The target, a glutaredoxin from Corynebacterium: MRTVELMVRQGCGSCVRVEGEVRRVVDKHEALMRVVDVDTDPELALEYGDRVPVVVIDGDEFACWEVDADELDAELRR

The starting antibody Fv: VH: QITLKESGPTLVKPTQTLTLTCTFSGFSLSTSGVYVSWIRQPPGKALEWLALIYSEDFKYNNPSLKSRLTVTKDTSKNQVVLTMTNMDPVDTATYYCARLDYDEGFDYWGQGTLVTVSS VL: DIQMTQSPSSLSTSVGDRVTITCRASQGIRYSLAWYQQKPGKAPKLLIYEASSLQSGVASRFSGSGSGTDFTFTISSLQPEDVATYFCQQIWYAPMTFGQGTKLEIK

Modelled complex:
């Protein structure tokens, strides 16, 4: 089972849209999705805060700012 | 059948805190790509998007009102609650809750509740 | 924030006329644009989503077109029940902003 995490921050206007886009793809797979507010963890804020939204799959960064639905779908089929 | 309904006070004094409840039925917030949002409309003016919530881990408040807004949900009651602090006469508006289907937009709306802020 | 500018602000025309309302976004929103109808004292009703897709149960005289920053809403033949205020809204980037509205009346 794959784990998809979306790193977000308050004030990130595109984060709302990207969350919807990612969730629509993830729901077609047996995968877990979590939305993570980077400001709850100083290390996450340091690593991801300037680049939100960030899609992380099984601990590895997959995309930032925008996500291609076909690329994400292909990745989750692997 | 999908429905949403706003409830709460219709008259609030300046500086008081407004609490509005949206009770919905016919869908779940666990449905993919579906959110509950708050939108207001001052008399004769444009609609203003306020906030949305899918879960306690994902909610978004309009930055222009961010410090004044809190949105929460009660999943056992199919309710979303808006709290807005430090009310002012300029906050007089009809307050709606609405369902956002991210692929389509705001497809279902409550009837709205007029909140008047007056001394 | 993405500003949505509608034109005209109001319009008075005759039953059977073609009505055109435009909406311009301050930056590109691709197709993430909806159109709503609002009658006095009522909540908005979604008519068009994704710039051009007709919502279920909405009359075929309503249509939408455009992409990027420039969008058009059309009523092909105005009916008496179409008297309302019409709003565009972008859902590309939060806060999801609305146009100021176009009040449509019959002469």
């Amino acid at each position: 089972m794959r784990t998809v995490e979306l790193m977000v921050r308050q004030g990130c206007g595109s984060c709302v849209r990207v969350e919807g886009e990612v969730r629509r793809v993830v729901d077609k797979h047996e995968a877990l999705m979590r939305v993570v507010d980077v400001d709850t963890d100083p290390e996450l804020a340091l690593e991801y805060g300037d680049r939100v939204p960030v899609v992380v799959i099984d601990g590895d960064e997959f995309a930032c700012w925008e996500v291609d639905a076909d690329e994400l779908d292909a990745e989750l089929r692997r | 059948q999908i429905t949403l309904k706003e409830s709460g006070p219709t008259l609030v004094k300046p500086t008081q805190t407004l609490t509005l409840t949206c009770t919905f039925s016919g869908f779940s917030l666990s449905t993919s790509g579906v959110y509950v949002s708050w939108i207001r409309q001052p008399p004769g003016k444009a609609l203003e998007w306020l906030a949305l919530i899918y879960s306690e881990d994902f909610k978004y408040n309009n930055p222009s009102l961010k410090s004044r807004l809190t949105v929460t949900k009660d999943t056992s009651k199919n309710q979303v609650v808006l709290t807005m602090t430090n009310m002012d006469p300029v906050d007089t508006a009809t307050y709606y809750c609405a369902r956002l289907d991210y692929d389509e937009g705001f497809d279902y709306w409550g009837q709205g509740t007029l909140v008047t802020v007056s001394s | 924030d993405i500003q949505m500018t509608q034109s005209p602000s109001s319009l008075s025309t005759s039953v059977g006329d073609r009505v055109t309302i435009t909406c311009r976004a301050s930056q590109g929103i691709r197709y993430s644009l909806a159109w709503y109808q609002q009658k006095p004292g009522k909540a908005p009703k979604l008519l068009i989503y994704e710039a051009s897709s007709l919502q279920s149960g909405v009359a075929s005289r309503f249509s939408g077109s455009g992409s990027g920053t420039d969008f058009t809403f059309t009523i092909s033949s105005l009916q008496p029940e179409d008297v309302a205020t019409y709003f565009c809204q972008q859902i590309w980037y939060a806060p999801m902003t609305f146009g100021q509205g176009t009040k449509l009346e019959i002469k």

The site centered on a helical stretch of the target from Ser14 to Asp27, with the preceding loop and neighboring strands. Numbering is sequential along each chain and follows no antibody scheme. All structures and effects on binding were computed, not measured, and may be mistaken.

## Round 1

Heavy-chain p.Ser32Tyr + p.Tyr35Arg + p.Tyr54Glu ranked worse than the starting design, the first baseline. Originally, Ser32 hydrogen-bonded to target Asp27, Tyr35 hydrogen-bonded to target Glu19, and Tyr54 lay against target Arg23. The variant could not be placed reliably, so there was no evidence that its new charges found partners.

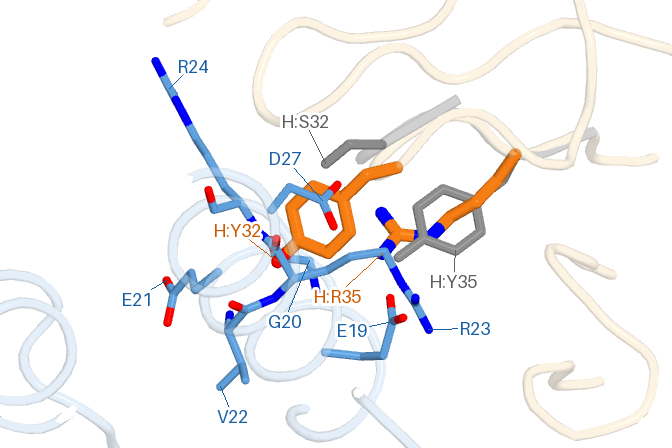
Heavy-chain p.Ser32Tyr + p.Tyr35Arg are laid onto the earlier pose near target Glu19, Arg23 and Asp27, with old side chains gray, new ones orange and target residues blue. Here and below, any dashes link polar atoms that lie close in one sampled model; the text counts only contacts that most of the models share.

## Round 2

Heavy-chain p.Gly33Tyr + light-chain p.Ala94Ser was computed to be unfavorable. Gly33 had grazed target Arg23, while Ala94 sat against target Gly13, their backbones hydrogen-bonded. Added bulk or polarity may have fitted poorly, but no dependable pose emerged to show this.

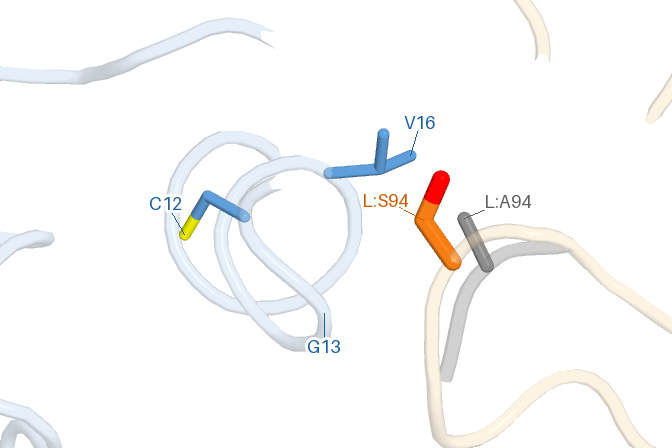
Light-chain p.Ala94Ser is shown with target Cys12, Gly13 and Val16.

## Round 3

Heavy-chain p.Asp103Thr + light-chain p.Tyr93Val was predicted to be neutral and was not kept. Thr103 gave up a salt bridge to target Arg24, while Val93 still covered target Gly13 and Ser14. That contact apparently needed no aromatic ring.

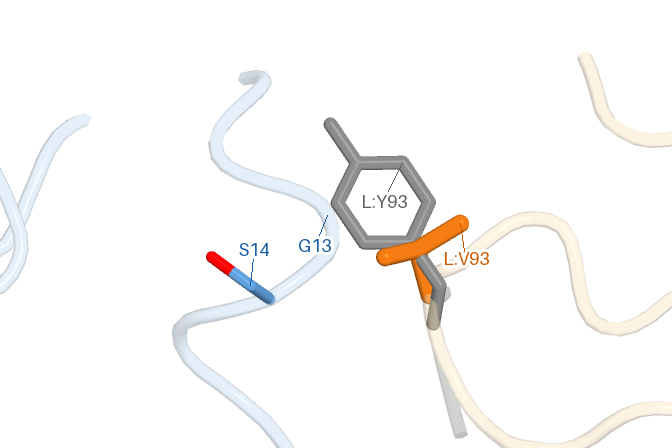
Light-chain p.Tyr93Val appears beside target Gly13 and Ser14.

## Round 4

Light-chain p.Trp92Tyr + p.Tyr93Gly ranked worse. Trp92 had held target Arg17 through packing and a backbone hydrogen bond, and Tyr93 had rested on target Gly13 and Ser14. With both reduced in size, the pose became uncertain, and their effects could not be separated.

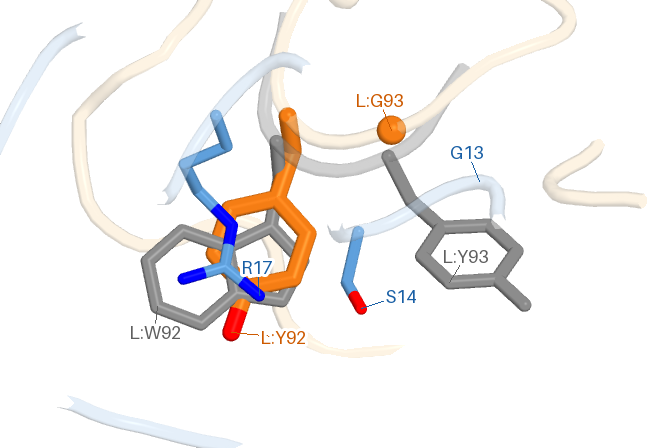
Light-chain p.Trp92Tyr + p.Tyr93Gly are shown with target Gly13, Ser14 and Arg17.

## Round 5

Heavy-chain p.Leu52Ala + p.Asp103Trp + light-chain p.Trp92Asp was predicted to be deleterious. The mutations replaced a hydrophobic partner of target Val16, the counter-charge to target Arg24 and the ring against target Arg17, respectively. Lost packing was a plausible cause, although the new contacts could not be established.

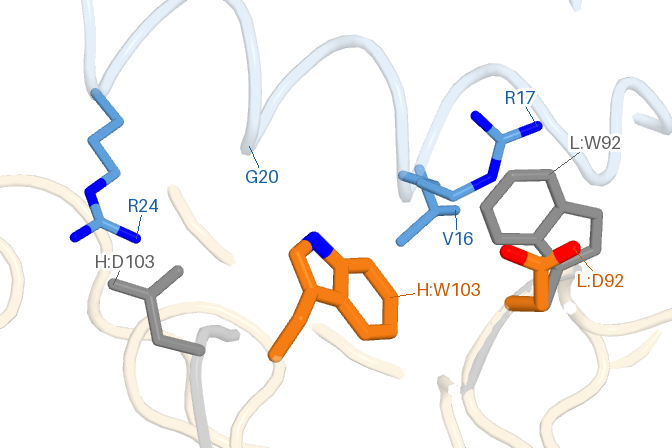
Heavy-chain p.Asp103Trp + light-chain p.Trp92Asp are laid onto the earlier pose near target Arg17 and Arg24.

## Round 6

Heavy-chain p.Phe58Val + p.Tyr60Thr ranked worse. Phe58 had covered target Cys15, Val16, Glu19 and Val35, and Tyr60 had lined target Gly11 to Gly13 and Val16. No trustworthy pose remained, perhaps because short, branched side chains could not span that surface.

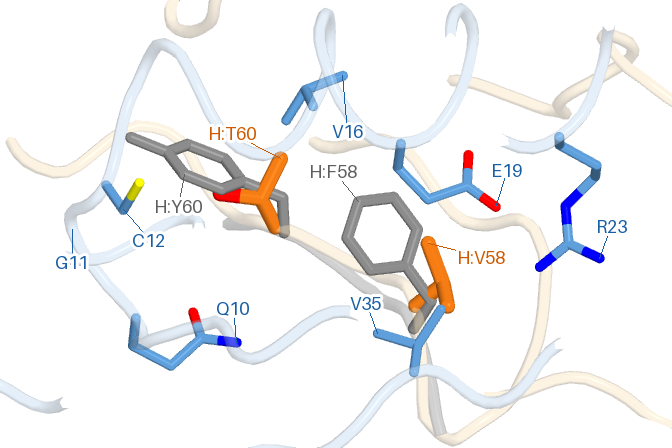
Heavy-chain p.Phe58Val + p.Tyr60Thr are laid onto the earlier pose near target Cys12, Val16 and Val35.

## Round 7

Heavy-chain p.Glu56Tyr + light-chain p.Tyr93Gly ranked far better and became the baseline. Glu56 had lacked a steady partner, whereas Tyr56 packed against target Val35. Gly93 only brushed target Gly13. The pose shifted, moving heavy-chain Phe58 from target Val16, Glu19 and Val35 to Arg9, Gln10 and Asp37.

An aromatic ring probably suited the nonpolar valine better than a carboxylate did, and glycine may have allowed the shift. Neither mutation was tested alone.

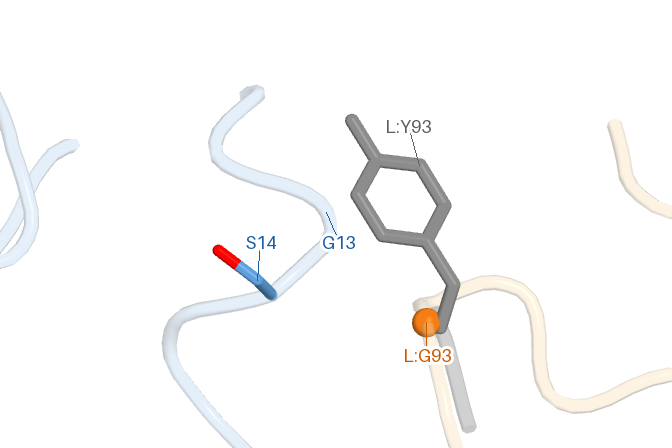
Light-chain p.Tyr93Gly appears beside target Gly13 and Ser14.

## Round 8

Heavy-chain p.Gly105Lys + light-chain p.Trp92Phe + p.Ala94Leu was computed to be unfavorable. Lys105, like glycine, found no steady partner, and Leu94 preserved the backbone bond to target Gly13. Phe92 kept target Arg17 but lost Glu66. Elsewhere, hydrogen bonds to target Asp27 and Glu19 disappeared, possibly outweighing the contacts gained.

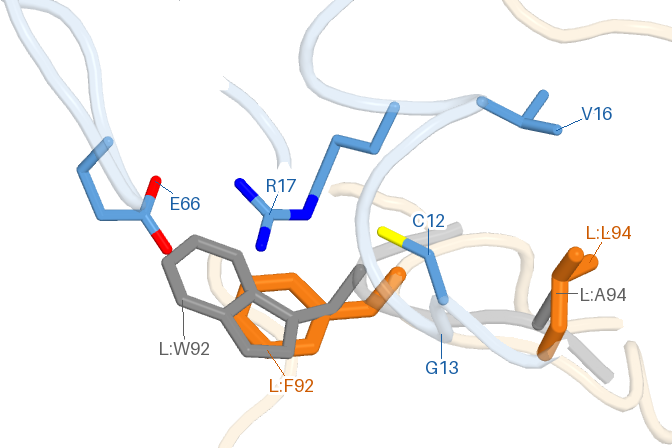
Light-chain p.Trp92Phe + p.Ala94Leu are shown with target Gly13, Arg17 and Glu66.

## Round 9

Heavy-chain p.Glu104Leu + light-chain p.Ser32Tyr + p.Trp92Phe ranked worse. Tyr32 reached further than serine, packing against target Arg17 and hydrogen-bonding to Glu21. This apparently did not repay the losses: Leu104 gave up a salt bridge to target Arg24, Phe92 left target Glu66, and heavy-chain Tyr54 released target Arg23.

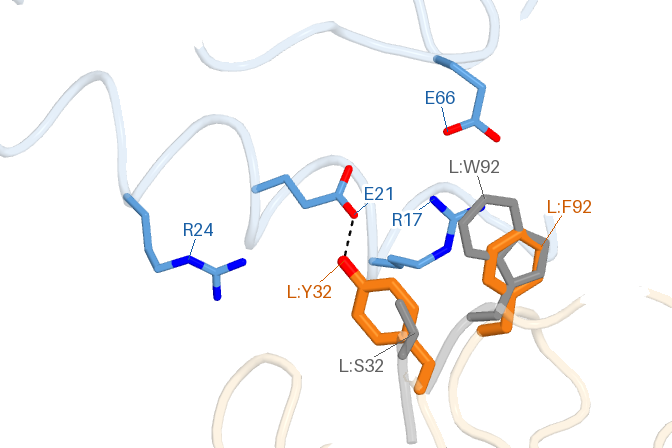
Light-chain p.Ser32Tyr + p.Trp92Phe appear with target Arg17, Glu21 and Glu66.

## Round 10

Heavy-chain p.Lys59Asn + p.Tyr102Leu + p.Asp103Gly ranked about level with the baseline, which stayed. Asn59 retained the backbone hydrogen bond to target Gln10. Leu102 traded tyrosine's contacts, including a hydrogen bond to target Asp27, for packing against target Val16. Heavy-chain positions 103 and 104 both lost their salt bridges to target Arg24. The contacts did not explain why this cost so little.

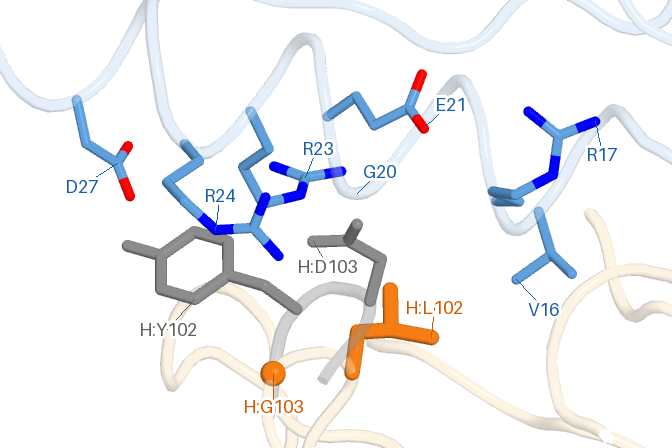
Heavy-chain p.Tyr102Leu + p.Asp103Gly are shown with target Val16, Arg24 and Asp27.

## Round 11

Heavy-chain p.Glu104Leu + light-chain p.Trp92Phe was predicted to be strongly deleterious. The bridge from Glu104 to target Arg24 again vanished, along with packing against target Glu66 and Arg23. Round 9 had differed only by including light-chain Tyr32, so that residue's contacts probably softened the loss there.

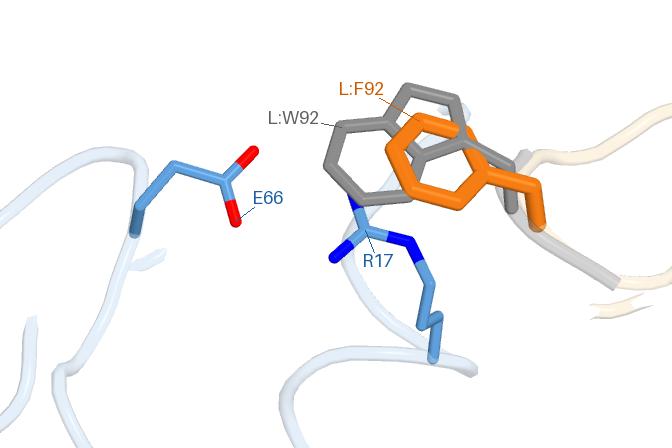
Light-chain p.Trp92Phe appears beside target Arg17 and Glu66.

## Round 12

Heavy-chain p.Ser32Asp + p.Tyr56Phe ranked far worse. Asp32 lost serine's hydrogen bond to target Asp27, plausibly because a donor had become a repelling carboxylate. Phe56 still met target Val35, though a cost from its missing hydroxyl could not be excluded.

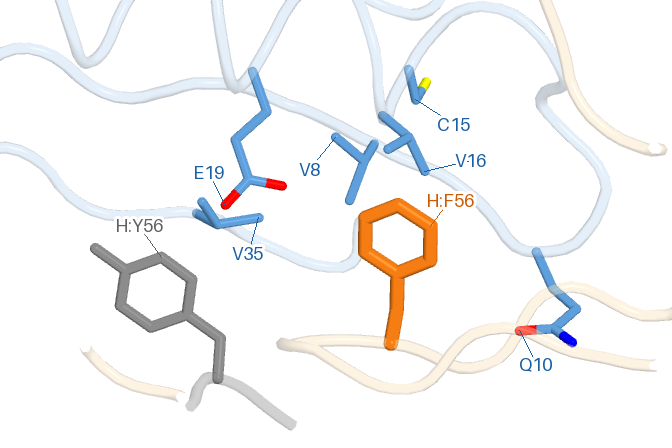
Heavy-chain p.Tyr56Phe is shown near target Glu19 and Val35, with the old binder laid onto the new pose.

## Round 13

Heavy-chain p.Leu100Phe + light-chain p.Ser32Ala + p.Trp92Tyr was computed to be unfavorable. Position 100 made no steady contact either way, Ala32 lost a faint touch on target Arg17, and Tyr92 kept that arginine but lost target Glu66. Heavy-chain Tyr102 and Asp103 also shed contacts with the target helix, suggesting a partly indirect effect.

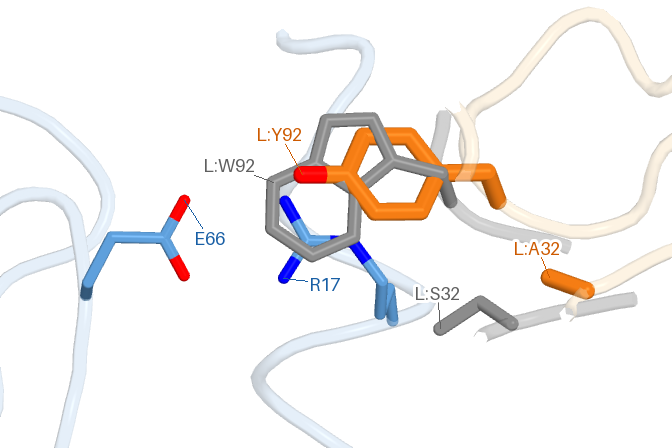
Light-chain p.Ser32Ala + p.Trp92Tyr appear with target Arg17 and Glu66.

## Round 14

Heavy-chain p.Tyr54Ser + p.Lys59Gln + light-chain p.Trp92Phe was predicted to be beneficial and was carried forward. Ser54 surrendered tyrosine's packing and hydrogen bond with target Arg23, but heavy-chain Tyr56 spread onto target Arg23 and Met33, and heavy-chain Tyr60 packed against target Glu19. Gln59 and Phe92 preserved the backbone bonds to target Gln10 and Arg17.

The smaller serine may have made room for its aromatic neighbor. Phe92 had also appeared in poorer variants, so its own contribution remained unclear.

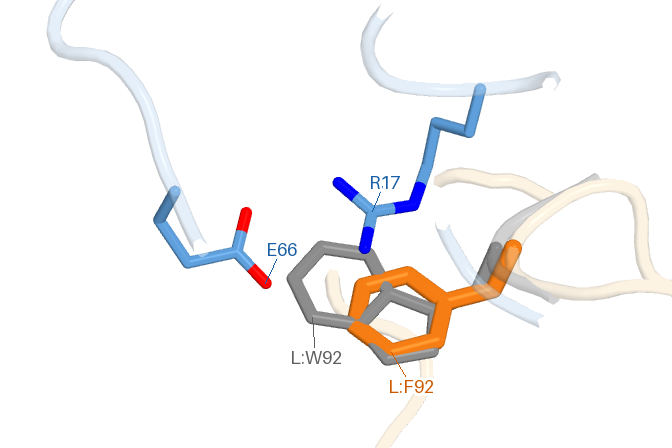
Light-chain p.Trp92Phe is shown with target Arg17 and Glu66.

## Round 15

Heavy-chain p.Phe58Val + light-chain p.Ala94Leu ranked worse than the new baseline. Phe58 had spanned target Val8, Arg9, Gln10, Val35 and Asp37, of which valine reached only Val8. Leu94 maintained the contacts with target Gly13, so the missing ring seemed the likelier cause.

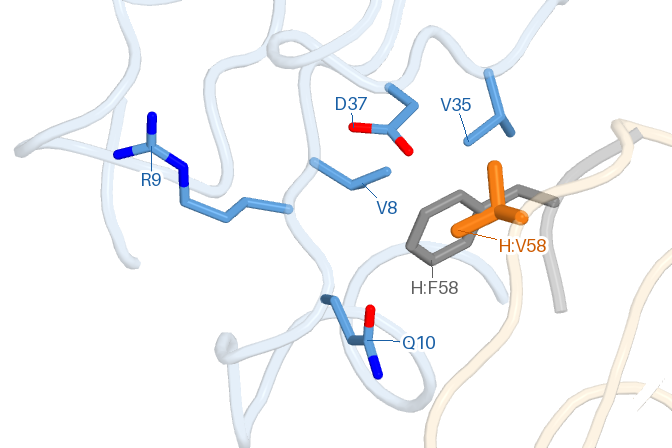
Heavy-chain p.Phe58Val appears with target Val8, Arg9, Gln10, Val35 and Asp37.

## Round 16

Light-chain p.Ala94Leu + p.Met96Phe was predicted to be deleterious. Phe96 met target Val16 as methionine had, and Leu94 now touched it too. Heavy-chain Tyr60 lost target Glu19, and heavy-chain Tyr56 lost target Met33. Crowding around the valine may have disturbed those contacts.

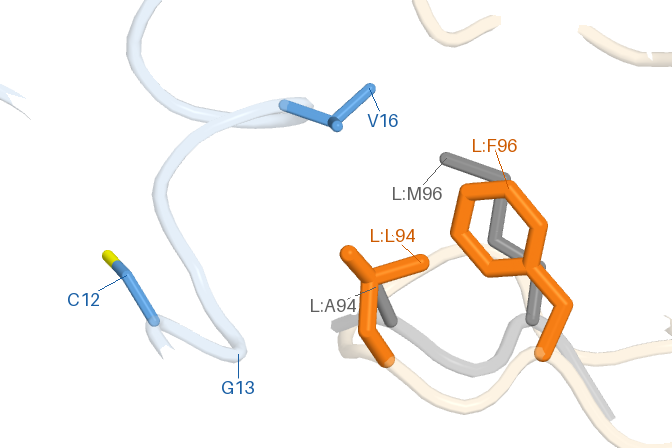
Light-chain p.Ala94Leu + p.Met96Phe are shown with target Cys12, Gly13 and Val16.

## Round 17

Heavy-chain p.Thr31Gln + p.Asp103Ser + light-chain p.Met96Leu ranked worse. Gln31 lost a marginal contact with target Arg23, Ser103 lost the salt bridge to target Arg24, and Leu96 scarcely reached target Val16. Other variants lacking Asp103 had been neutral, which pointed tentatively to the methionine's packing.

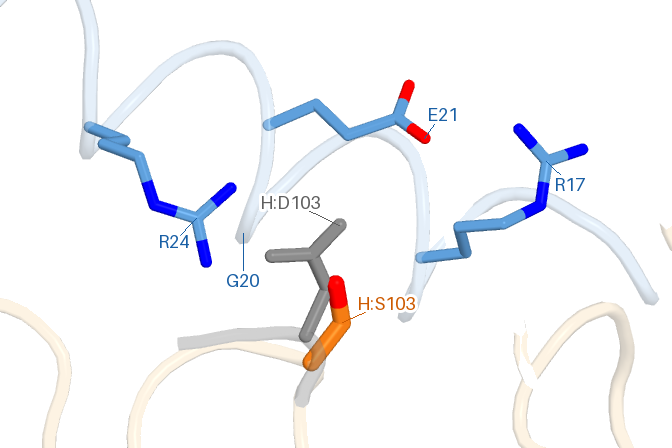
Heavy-chain p.Asp103Ser appears with target Arg17, Gly20, Glu21 and Arg24.

## The final design

The best design came from round 14 and ranked far better than the start, with a moderately confident predicted interface. It carried heavy-chain p.Tyr54Ser + p.Glu56Tyr + p.Lys59Gln and light-chain p.Trp92Phe + p.Tyr93Gly.

Its sequence: VH: QITLKESGPTLVKPTQTLTLTCTFSGFSLSTSGVYVSWIRQPPGKALEWLALISSYDFQYNNPSLKSRLTVTKDTSKNQVVLTMTNMDPVDTATYYCARLDYDEGFDYWGQGTLVTVSS VL: DIQMTQSPSSLSTSVGDRVTITCRASQGIRYSLAWYQQKPGKAPKLLIYEASSLQSGVASRFSGSGSGTDFTFTISSLQPEDVATYFCQQIFGAPMTFGQGTKLEIK

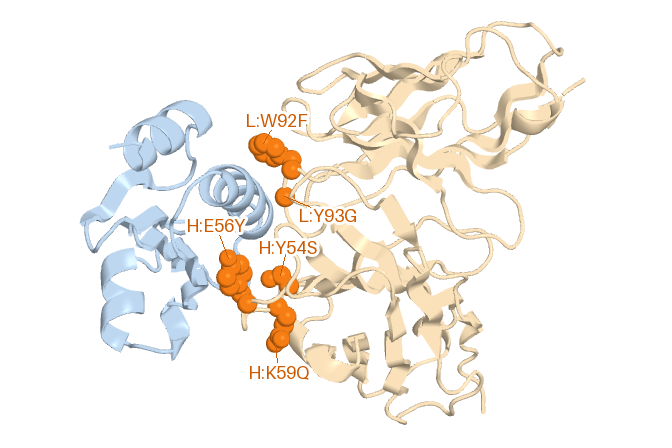
The final complex shows the target pale blue, the binder pale orange and the side chains changed from the start as orange spheres.

The predictions favored an aromatic surface on the heavy chain: Tyr56 against target Glu19, Arg23, Met33 and Val35, Phe58 across the target's strands and loop, and Tyr60 against target Cys15, Val16 and Glu19, with a small residue at heavy-chain position 54. Along the helix they favored polar partners, with heavy-chain Ser32 and Tyr102 hydrogen-bonded to target Asp27, and heavy-chain Tyr35 to target Glu19. Heavy-chain Asp103 and Glu104 paired with target Arg24, although those bridges were not always needed.

On the light chain, the preferred arrangement was an aromatic residue at 92 against target Arg17, small residues at 93 and 94 beside target Gly13, and flexible Met96 against target Val16. Because mutations always came in groups, the cautions remained inferences. The predictions argued against an acid facing target Asp27, valine at heavy-chain 58, leucine at heavy-chain 104, and added bulk at light-chain 94.